# Editing a minibinder against a nuclear transport factor 2 family protein

The surface covered by the binder combined exposed strands, neighbouring helices and several loops, with aromatic and methionine side chains lying among charged and polar ones. It belonged to a nuclear transport factor 2 family protein from Gammaproteobacteria. All structures and binding effects described here were predicted by computer, and none was measured at the bench.

Target sequence: MKSGMFEPTKEQQQEIYDWFAKYDELTKAFKFEAMADRGLFPMYVITDDSTGNGVTRTWSRNDFITSMKSAMENTPEDIEYNMTRTPYMINANVAIVLTEWRPQKDSDEGALKYADVLLKENGDWRFQTMIQGGWGDFL

Starting binder, 91 residues: VLATYEFTKDFEVSILDAERFWEDGKLKVNVKYRFRFRGKVHDEVEQINDIKDLPEEKFLRLVAVILAVKIHRSGLGPPPGPYGYNPRRIN

Modelled complex:
Amino acid sequence: MKSGMFEPTKEQQQEIYDWFAKYDELTKAFKFEAMADRGLFPMYVITDDSTGNGVTRTWSRNDFITSMKSAMENTPEDIEYNMTRTPYMINANVAIVLTEWRPQKDSDEGALKYADVLLKENGDWRFQTMIQGGWGDFL
Amino acid sequence: VLATYEFTKDFEVSILDAERFWEDGKLKVNVKYRFRFRGKVHDEVEQINDIKDLPEEKFLRLVAVILAVKIHRSGLGPPPGPYGYNPRRIN
């Protein structure tokens, strides 16, 4: 077949959903070292700042752990997680995953979105880049 | 002050007044609120146009979370963590 768009199989897409389901279990259990094992370091952060400028940074493993601990400081275990993930696979080994978060399951009031770039390394998916708005004043 | 929610040590939201009402089959709320971010204090009003009907304690927390998003979108507050905003009530 000549060059054409990659179309993931249902199994390839399900692999991404299953990977995130396991990652979310680690996050809910506050297993920050295990979460960091799911990353490539230096990890890239793409964001913007309050002046309207795009910002890029890299995180070490320790930077990632510190940032996740800070971001989850007040997270209760019984909060309903209203997240929808949409994988956009570039090919079998590279994916961009859009996450939509809603304060309320059935309403867009206060909804936000962010994205992650995942790569396979030795057969395992890992975060390579995190894309989230508004972090530039906090890095 | 009905409730104060701490999001980080540098960001808190106080709900001063929250009046619920039904319009067109949706629950809405008119909110008077104050927020402090990096030492600066702001007093604002907002209408939230589609909010879940909850007992007051859970309702006020949900209002605070939605306000945190709106404050962030206006460039006056921090971004959420990976699972949104998860504040602690401090009063």
């Amino acid at each position: 077949m000549k060059s054409g768009m990659f179309e993931p199989t249902k199994e390839q897409q399900q692999e991404i959903y299953d990977w995130f389901a396991k990652y979310d279990e680690l996050t809910k259990a506050f297993k920050f070292e295990a979460m960091a094992d799911r990353g490539l370091f230096p990890m890239y952060v793409i964001t913007d700042d309050s002046t309207g400028n795009g910002v890029t940074r890299t995180w070490s493993r320790n930077d990632f752990i510190t940032s996740m601990k800070s971001a989850m400081e007040n997270t209760p275990e019984d909060i309903e997680y209203n997240m929808t993930r949409t994988p956009y696979m570039i090919n079998a080994n590279v994916a961009i995953v859009l996450t939509e978060w809603r304060p309320q399951k059935d309403s867009d009031e206060g909804a936000l979105k962010y994205a992650d770039v995942l790569l396979k390394e030795n057969g395992d998916w890992r975060f390579q880049t995190m894309i989230q708005g508004g972090w530039g004043d906090f890095l | 002050v009905l409730a104060t929610y701490e999001f980080t040590k540098d960001f808190e939201v106080s709900i001063l007044d929250a009046e619920r009402f039904w319009e067109d089959g949706k629950l809405k709320v008119n909110v008077k609120y104050r927020f402090r971010f990096r030492g600066k204090v702001h007093d604002e009003v907002e209408q939230i146009n589609d909010i879940k009907d909850l007992p007051e304690e859970k309702f006020l927390r949900l209002v605070a979370v939605i306000l945190a998003v709106k404050i962030h979108r206006s460039g006056l507050g921090p971004p959420p963590g990976p699972y949104g905003y998860n504040p602690r009530r401090i009063n």

The starting binder laid its helix across target Trp101, Pro103 and Leu112, while a proline-rich loop reached from target Phe138 to Asp24. Each variant carried two binder edits and was compared with the current lead, initially this starting design.

## 1. Glu6Pro and Ile51Asn

Glu6, in the binder's first strand, grazed target Asn74, and Ile51, in a loop, grazed target Gln104. The pair was predicted to be tolerated, leaving the current lead in place. Pro6 rested against Asn74, while Asn51 found no lasting partner. Both original contacts were marginal, so there was probably little to lose.

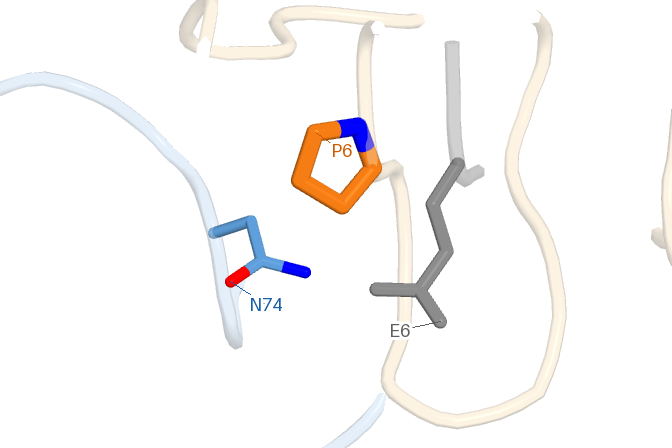
Glu6Pro beside target Asn74, with the old side chain gray, the new one orange and target residues blue. Dashes in these pictures mark polar contacts in a single prediction; some don't hold up in repeat predictions, and the text doesn't count them.

## 2. His72Phe and Tyr83Phe

Helix residue His72 lay against target Gly134. Loop residue Tyr83 hydrogen-bonded to target Asp24 and also touched Thr27, Tyr81 and Met83. These edits were predicted to be advantageous, and the variant became the current lead.

Phe72 added target Leu112. Phe83 gave up the Asp24 hydrogen bond but reached target Lys28, Met72 and Ile79, and its backbone bonded to Trp101. Less polar rings may have suited these largely greasy surroundings, although neither edit was tested alone.

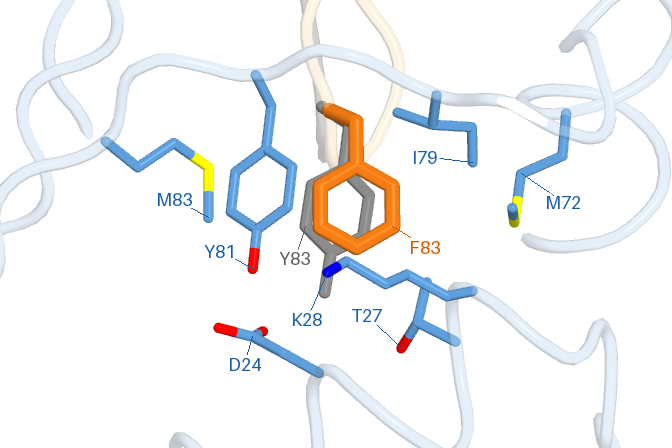
Tyr83Phe among target Asp24, Thr27, Lys28, Met72, Ile79, Tyr81 and Met83.

## 3. Asp50Asn and Phe72Pro

Loop residue Asp50 hydrogen-bonded to target Gln104 and Ser107, and Phe72 covered target Leu112 and Gly134. The prediction was that these edits were damaging, so they were dropped. Asn50 kept its backbone bonds and added a bond to target Asp106, but Pro72 lost steady contact. Proline lacks a backbone amide hydrogen and may have distorted the helix, whose Val69 also left target Trp101.

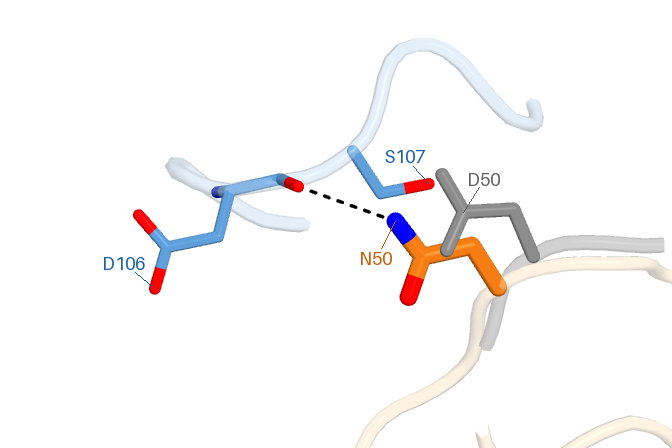
Asp50Asn beside target Asp106 and Ser107.

## 4. Ile51Phe and Pro79Val

Ile51 only brushed target Gln104, whereas loop residue Pro79 sat against target Trp135 and Phe138. This variant was predicted to be damaging and was set aside. Phe51 remained peripheral, but the binder shifted, bringing Val79 against target Met68 and Ala71. Proline's rigid ring, which stacks well on aromatic side chains, may have helped locate the loop.

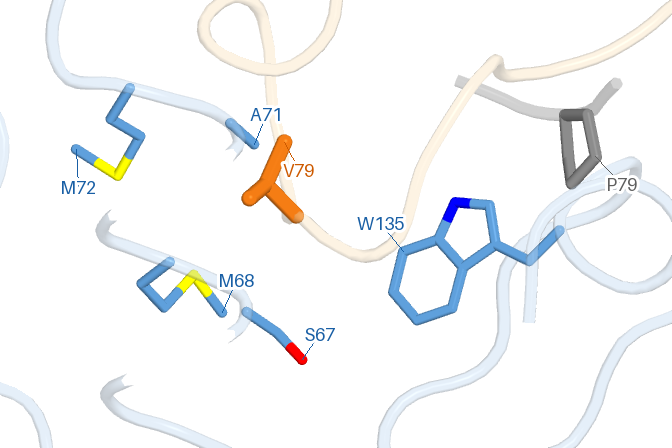
Pro79Val near target Met68, Ala71 and Trp135, with the old binder superimposed on the new pose.

## 5. Glu6Gln and Leu62Gln

The backbone of Glu6 bonded to target Asn74, and helix residue Leu62 leaned on target Pro103 and Gln104. Together the glutamines were predicted to be advantageous, making this the current lead.

Gln6 hydrogen-bonded to and lay against Asn74. Gln62 bonded to the backbone of Pro103 while still touching Gln104, and binder Thr8 and Lys9 engaged target Glu73. Neutral amides can both donate and accept hydrogen bonds, which plausibly suited these polar loops.

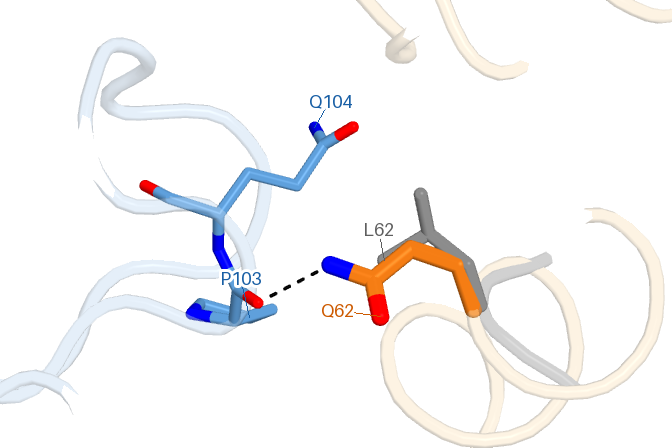
Leu62Gln beside target Pro103 and Gln104.

## 6. Pro82Gln and Arg88Gln

In the binder's long loop, Pro82 nestled against target Thr27, Met68 and Met72. Arg88 bonded to the backbone of target Asn74 and Thr75 and touched Pro76. The edits were predicted to be damaging and were not kept. Gln82 retained its neighbours and gained hydrogen bonds to target Tyr23 and Tyr114, but Gln88 hardly reached Asn74. Losing arginine's bonds, or proline's stiffness, may have outweighed the gains.

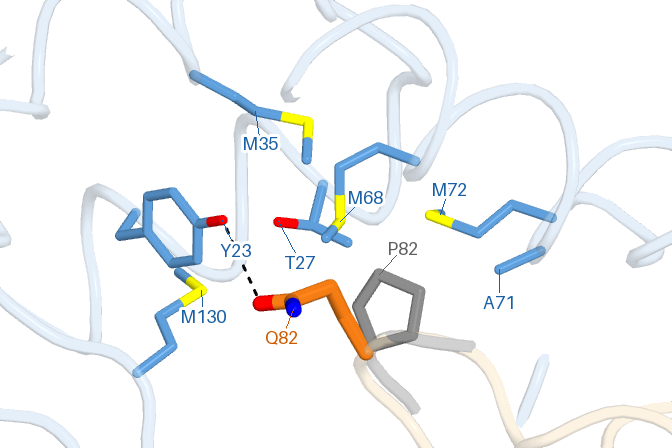
Pro82Gln among target Tyr23, Thr27, Met68 and Met72.

## 7. Val69Thr and Phe83Pro

Helix residue Val69 contacted target Trp101, Gly110 and Leu112, while Phe83 filled the site around target Thr27, Ile79 and Tyr81. Predicted to be damaging, the pair was discarded. Thr69 held the same contacts but brought a hydroxyl to a hydrophobic patch. Pro83 kept only target Tyr81 and the backbone bond to Trp101, probably leaving much of the site empty.

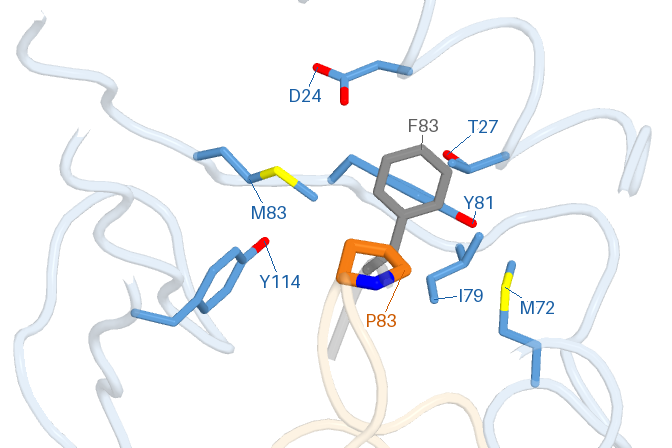
Phe83Pro among target Asp24, Thr27, Ile79, Tyr81 and Met83.

## 8. Phe37Ile and Pro82Ile

Phe37, in the binder's third strand, met target Phe138, and Pro82 met target Thr27, Met68 and Met72. The combination was predicted to be severely damaging, and the current lead stood. The binder moved, Ile37 made no stable contact, and Ile82 merely skimmed target Met83. Branched side chains apparently did not reproduce the fit of the rings, though the loss could not be divided between them.

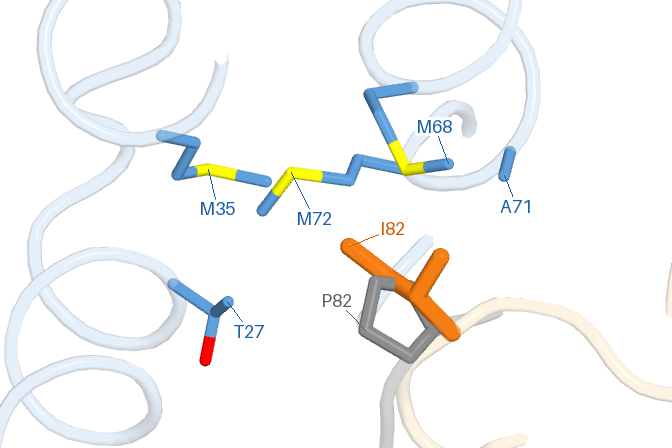
Pro82Ile near target Thr27, Met68, Ala71 and Met72.

## 9. Glu46Ala and Ile51Val

Glu46, in the binder's fourth strand, had no steady target partner, and Ile51 only grazed target Gln104. Shortening both was predicted to be advantageous, and this variant took over as the current lead.

Neither new side chain held the target. Nearby, the backbone of binder Asp50 exchanged target Gln104 for Glu109, and Lys52 settled against Gln104. The loop may have seated differently, but the contacts did not clearly explain the gain.

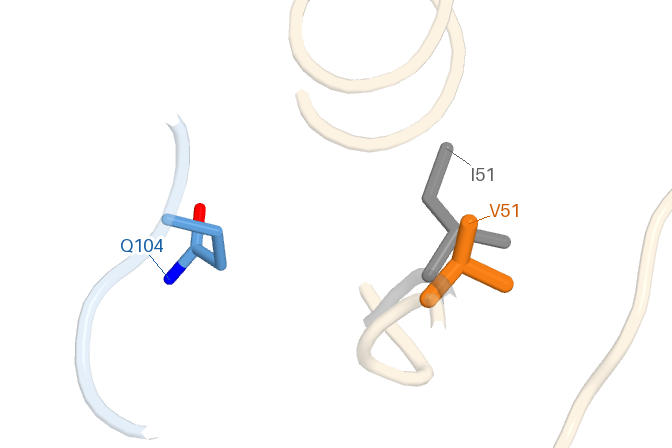
Ile51Val near target Gln104.

## 10. Arg73Gln and Asn86Leu

Helix residue Arg73 bonded to the backbone of target Ala111, and loop residue Asn86 touched target Pro76. These changes were predicted to be damaging and went no further. Gln73 lost that bond, perhaps because it was too short. Leu86 gained contact with target Asn74, but binder Arg88 lost its bond to the same residue, so either edit could have contributed.

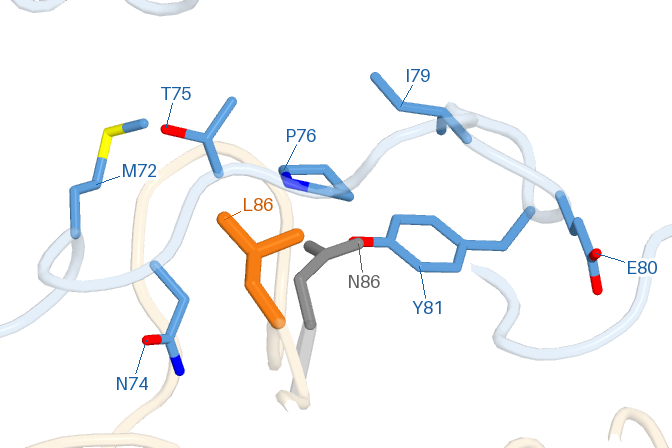
Asn86Leu near target Asn74, Thr75, Pro76 and Ile79.

## 11. Phe72Leu and Arg88Met

Phe72 lay on target Gly134, and Arg88 gripped the target loop from Asn74 to Pro76. The variant was predicted to be highly damaging and was abandoned. It could not be placed reliably on the target, so new contacts were unknown. Methionine cannot supply arginine's side-chain hydrogen bonds, and leucine lacks a flat face to lay on glycine; either might have mattered.

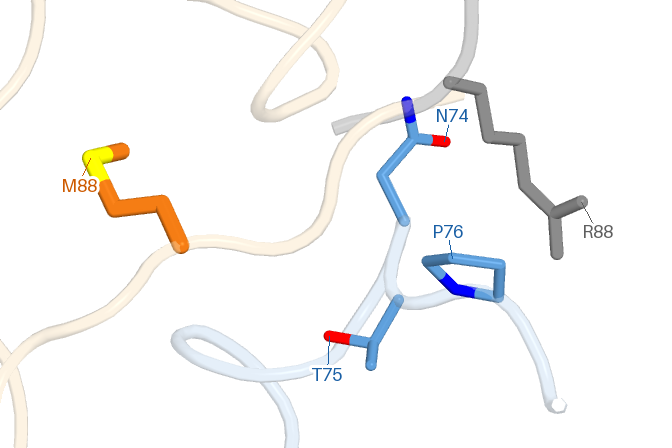
Arg88Met near target Asn74, Thr75 and Pro76, with the variant superimposed on the earlier pose.

## 12. Phe7Leu and Gln62Phe

Phe7, in the first strand, scarcely touched target Asn74, and Gln62 rested on target Gln104. The edits were predicted to be strongly damaging and were rejected. Leu7 made a backbone bond to Asn74 as binder Gln6 lost its own. Phe62 touched target Pro103 and Gln104, but neighbouring binder Arg61 lost its salt bridge to target Glu80. A bulky ring may have crowded this edge, though the contacts hardly accounted for so large a loss.

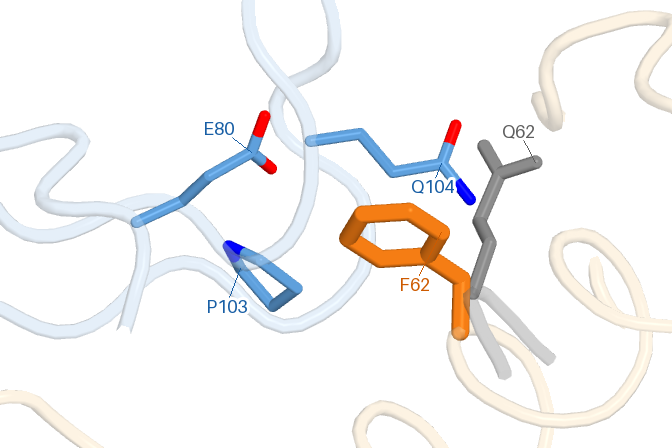
Gln62Phe near target Glu80, Pro103 and Gln104.

## 13. Pro82Phe and Phe83Tyr

Pro82 touched target Thr27 and Met72, beside Phe83 in its broad site. This pair was predicted to be damaging, leaving the current lead unchanged. Phe82 reached instead toward target Trp59, Met68 and Met130, while Tyr83 lost target Asp24, Lys28 and Ile79. The extra bulk may have reseated the loop less favorably.

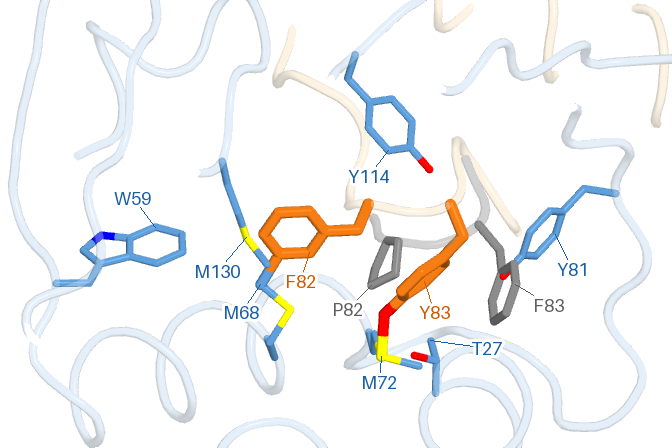
Pro82Phe and Phe83Tyr among target Thr27, Trp59, Met68, Tyr81 and Met130.

## 14. Pro78Lys and Phe83Ile

Loop residue Pro78 just brushed target Phe138, while Phe83 spanned from target Asp24 to Met83. A severely damaging effect was predicted, and neither edit was retained. No dependable binding arrangement emerged. Isoleucine may have filled the site poorly despite being hydrophobic, and removing a proline may have loosened the loop.

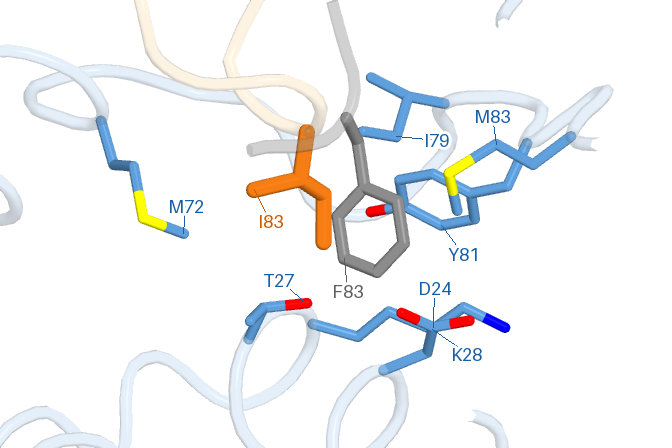
Phe83Ile near target Asp24, Thr27, Ile79, Tyr81 and Met83.

## 15. Asp50Ser and Tyr85Arg

Asp50 made backbone bonds to target Ser107 and Glu109, and loop residue Tyr85 leaned on target Trp101. These edits were predicted to be very damaging and were dropped. The binder's position became uncertain. Trading an aromatic partner of tryptophan for a flexible, charged one was a plausible cause, although serine could also have altered its own loop.

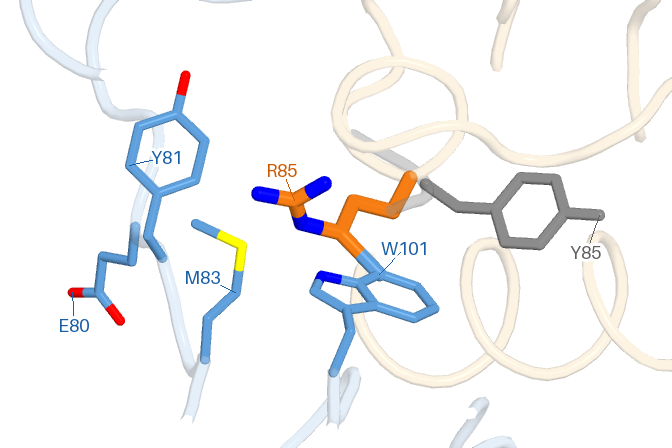
Tyr85Arg near target Glu80, Tyr81, Met83 and Trp101.

## 16. Phe7Gln and Arg88Ala

Phe7 lay at the fringe of target Asn74, while Arg88 bonded to the backbone of target Asn74 and Thr75. The variant was predicted to be heavily damaging and was not adopted. The binder shifted, and neither new residue kept steady contact. As with glutamine and methionine at position 88, losing arginine's bonds may have mattered, though each replacement came with another edit.

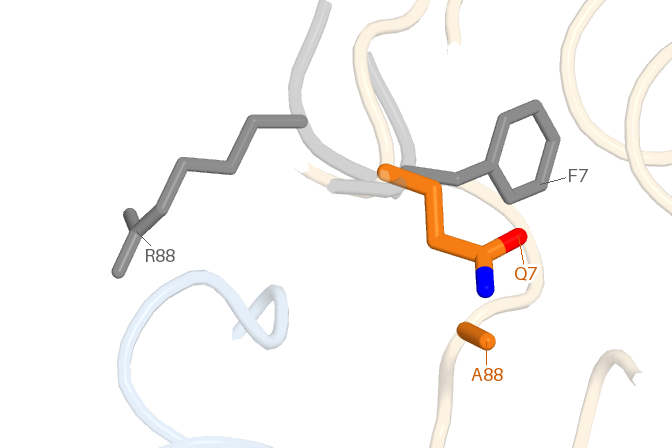
Arg88Ala and Phe7Gln, with the old binder superimposed on the new pose and no target residue close enough to draw.

## The resulting design

Variant 9 was the best overall, carrying Glu6Gln, Glu46Ala, Ile51Val, Leu62Gln, His72Phe and Tyr83Phe. Its predicted binding was far better than that of the starting design, and its interface was modelled with confidence.

Final binder: VLATYQFTKDFEVSILDAERFWEDGKLKVNVKYRFRFRGKVHDEVAQINDVKDLPEEKFLRQVAVILAVKIFRSGLGPPPGPFGYNPRRIN

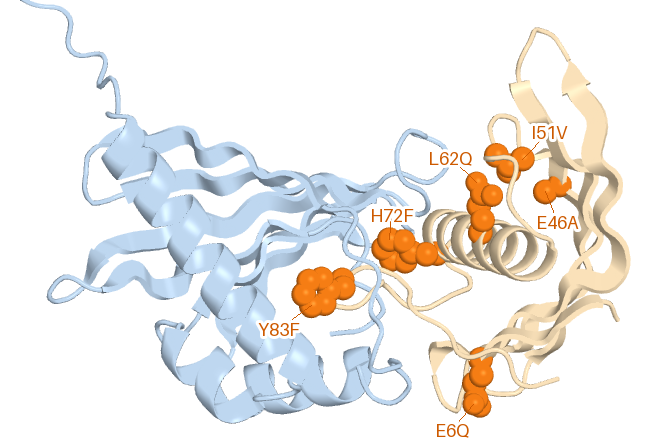
The final complex, with the target pale blue, the binder pale orange and side chains that differ from the start as orange spheres.

## What the target wanted

The predictions favored a hydrophobic centre, with binder Val65, Val69 and Tyr85 on target Trp101, Phe72 over target Gly134, and Phe83 among target Thr27, Ile79, Tyr81 and Met83. Binder Phe37 and Pro79 covered target Phe138, while compact Pro82 fitted against target Thr27 and Met72.

At the rim, they favored hydrogen-bonding side chains: glutamines at binder positions 6 and 62, and arginines at 73 and 88 reaching the target backbone. Smaller residues at 46 and 51 accompanied a gain without touching the target steadily.

Because edits came in pairs, single-position preferences remained inferences. The predictions argued against proline in the helix, replacing the loop prolines, shrinking the interface aromatics, placing a bulky ring at 62 and removing either of those arginines.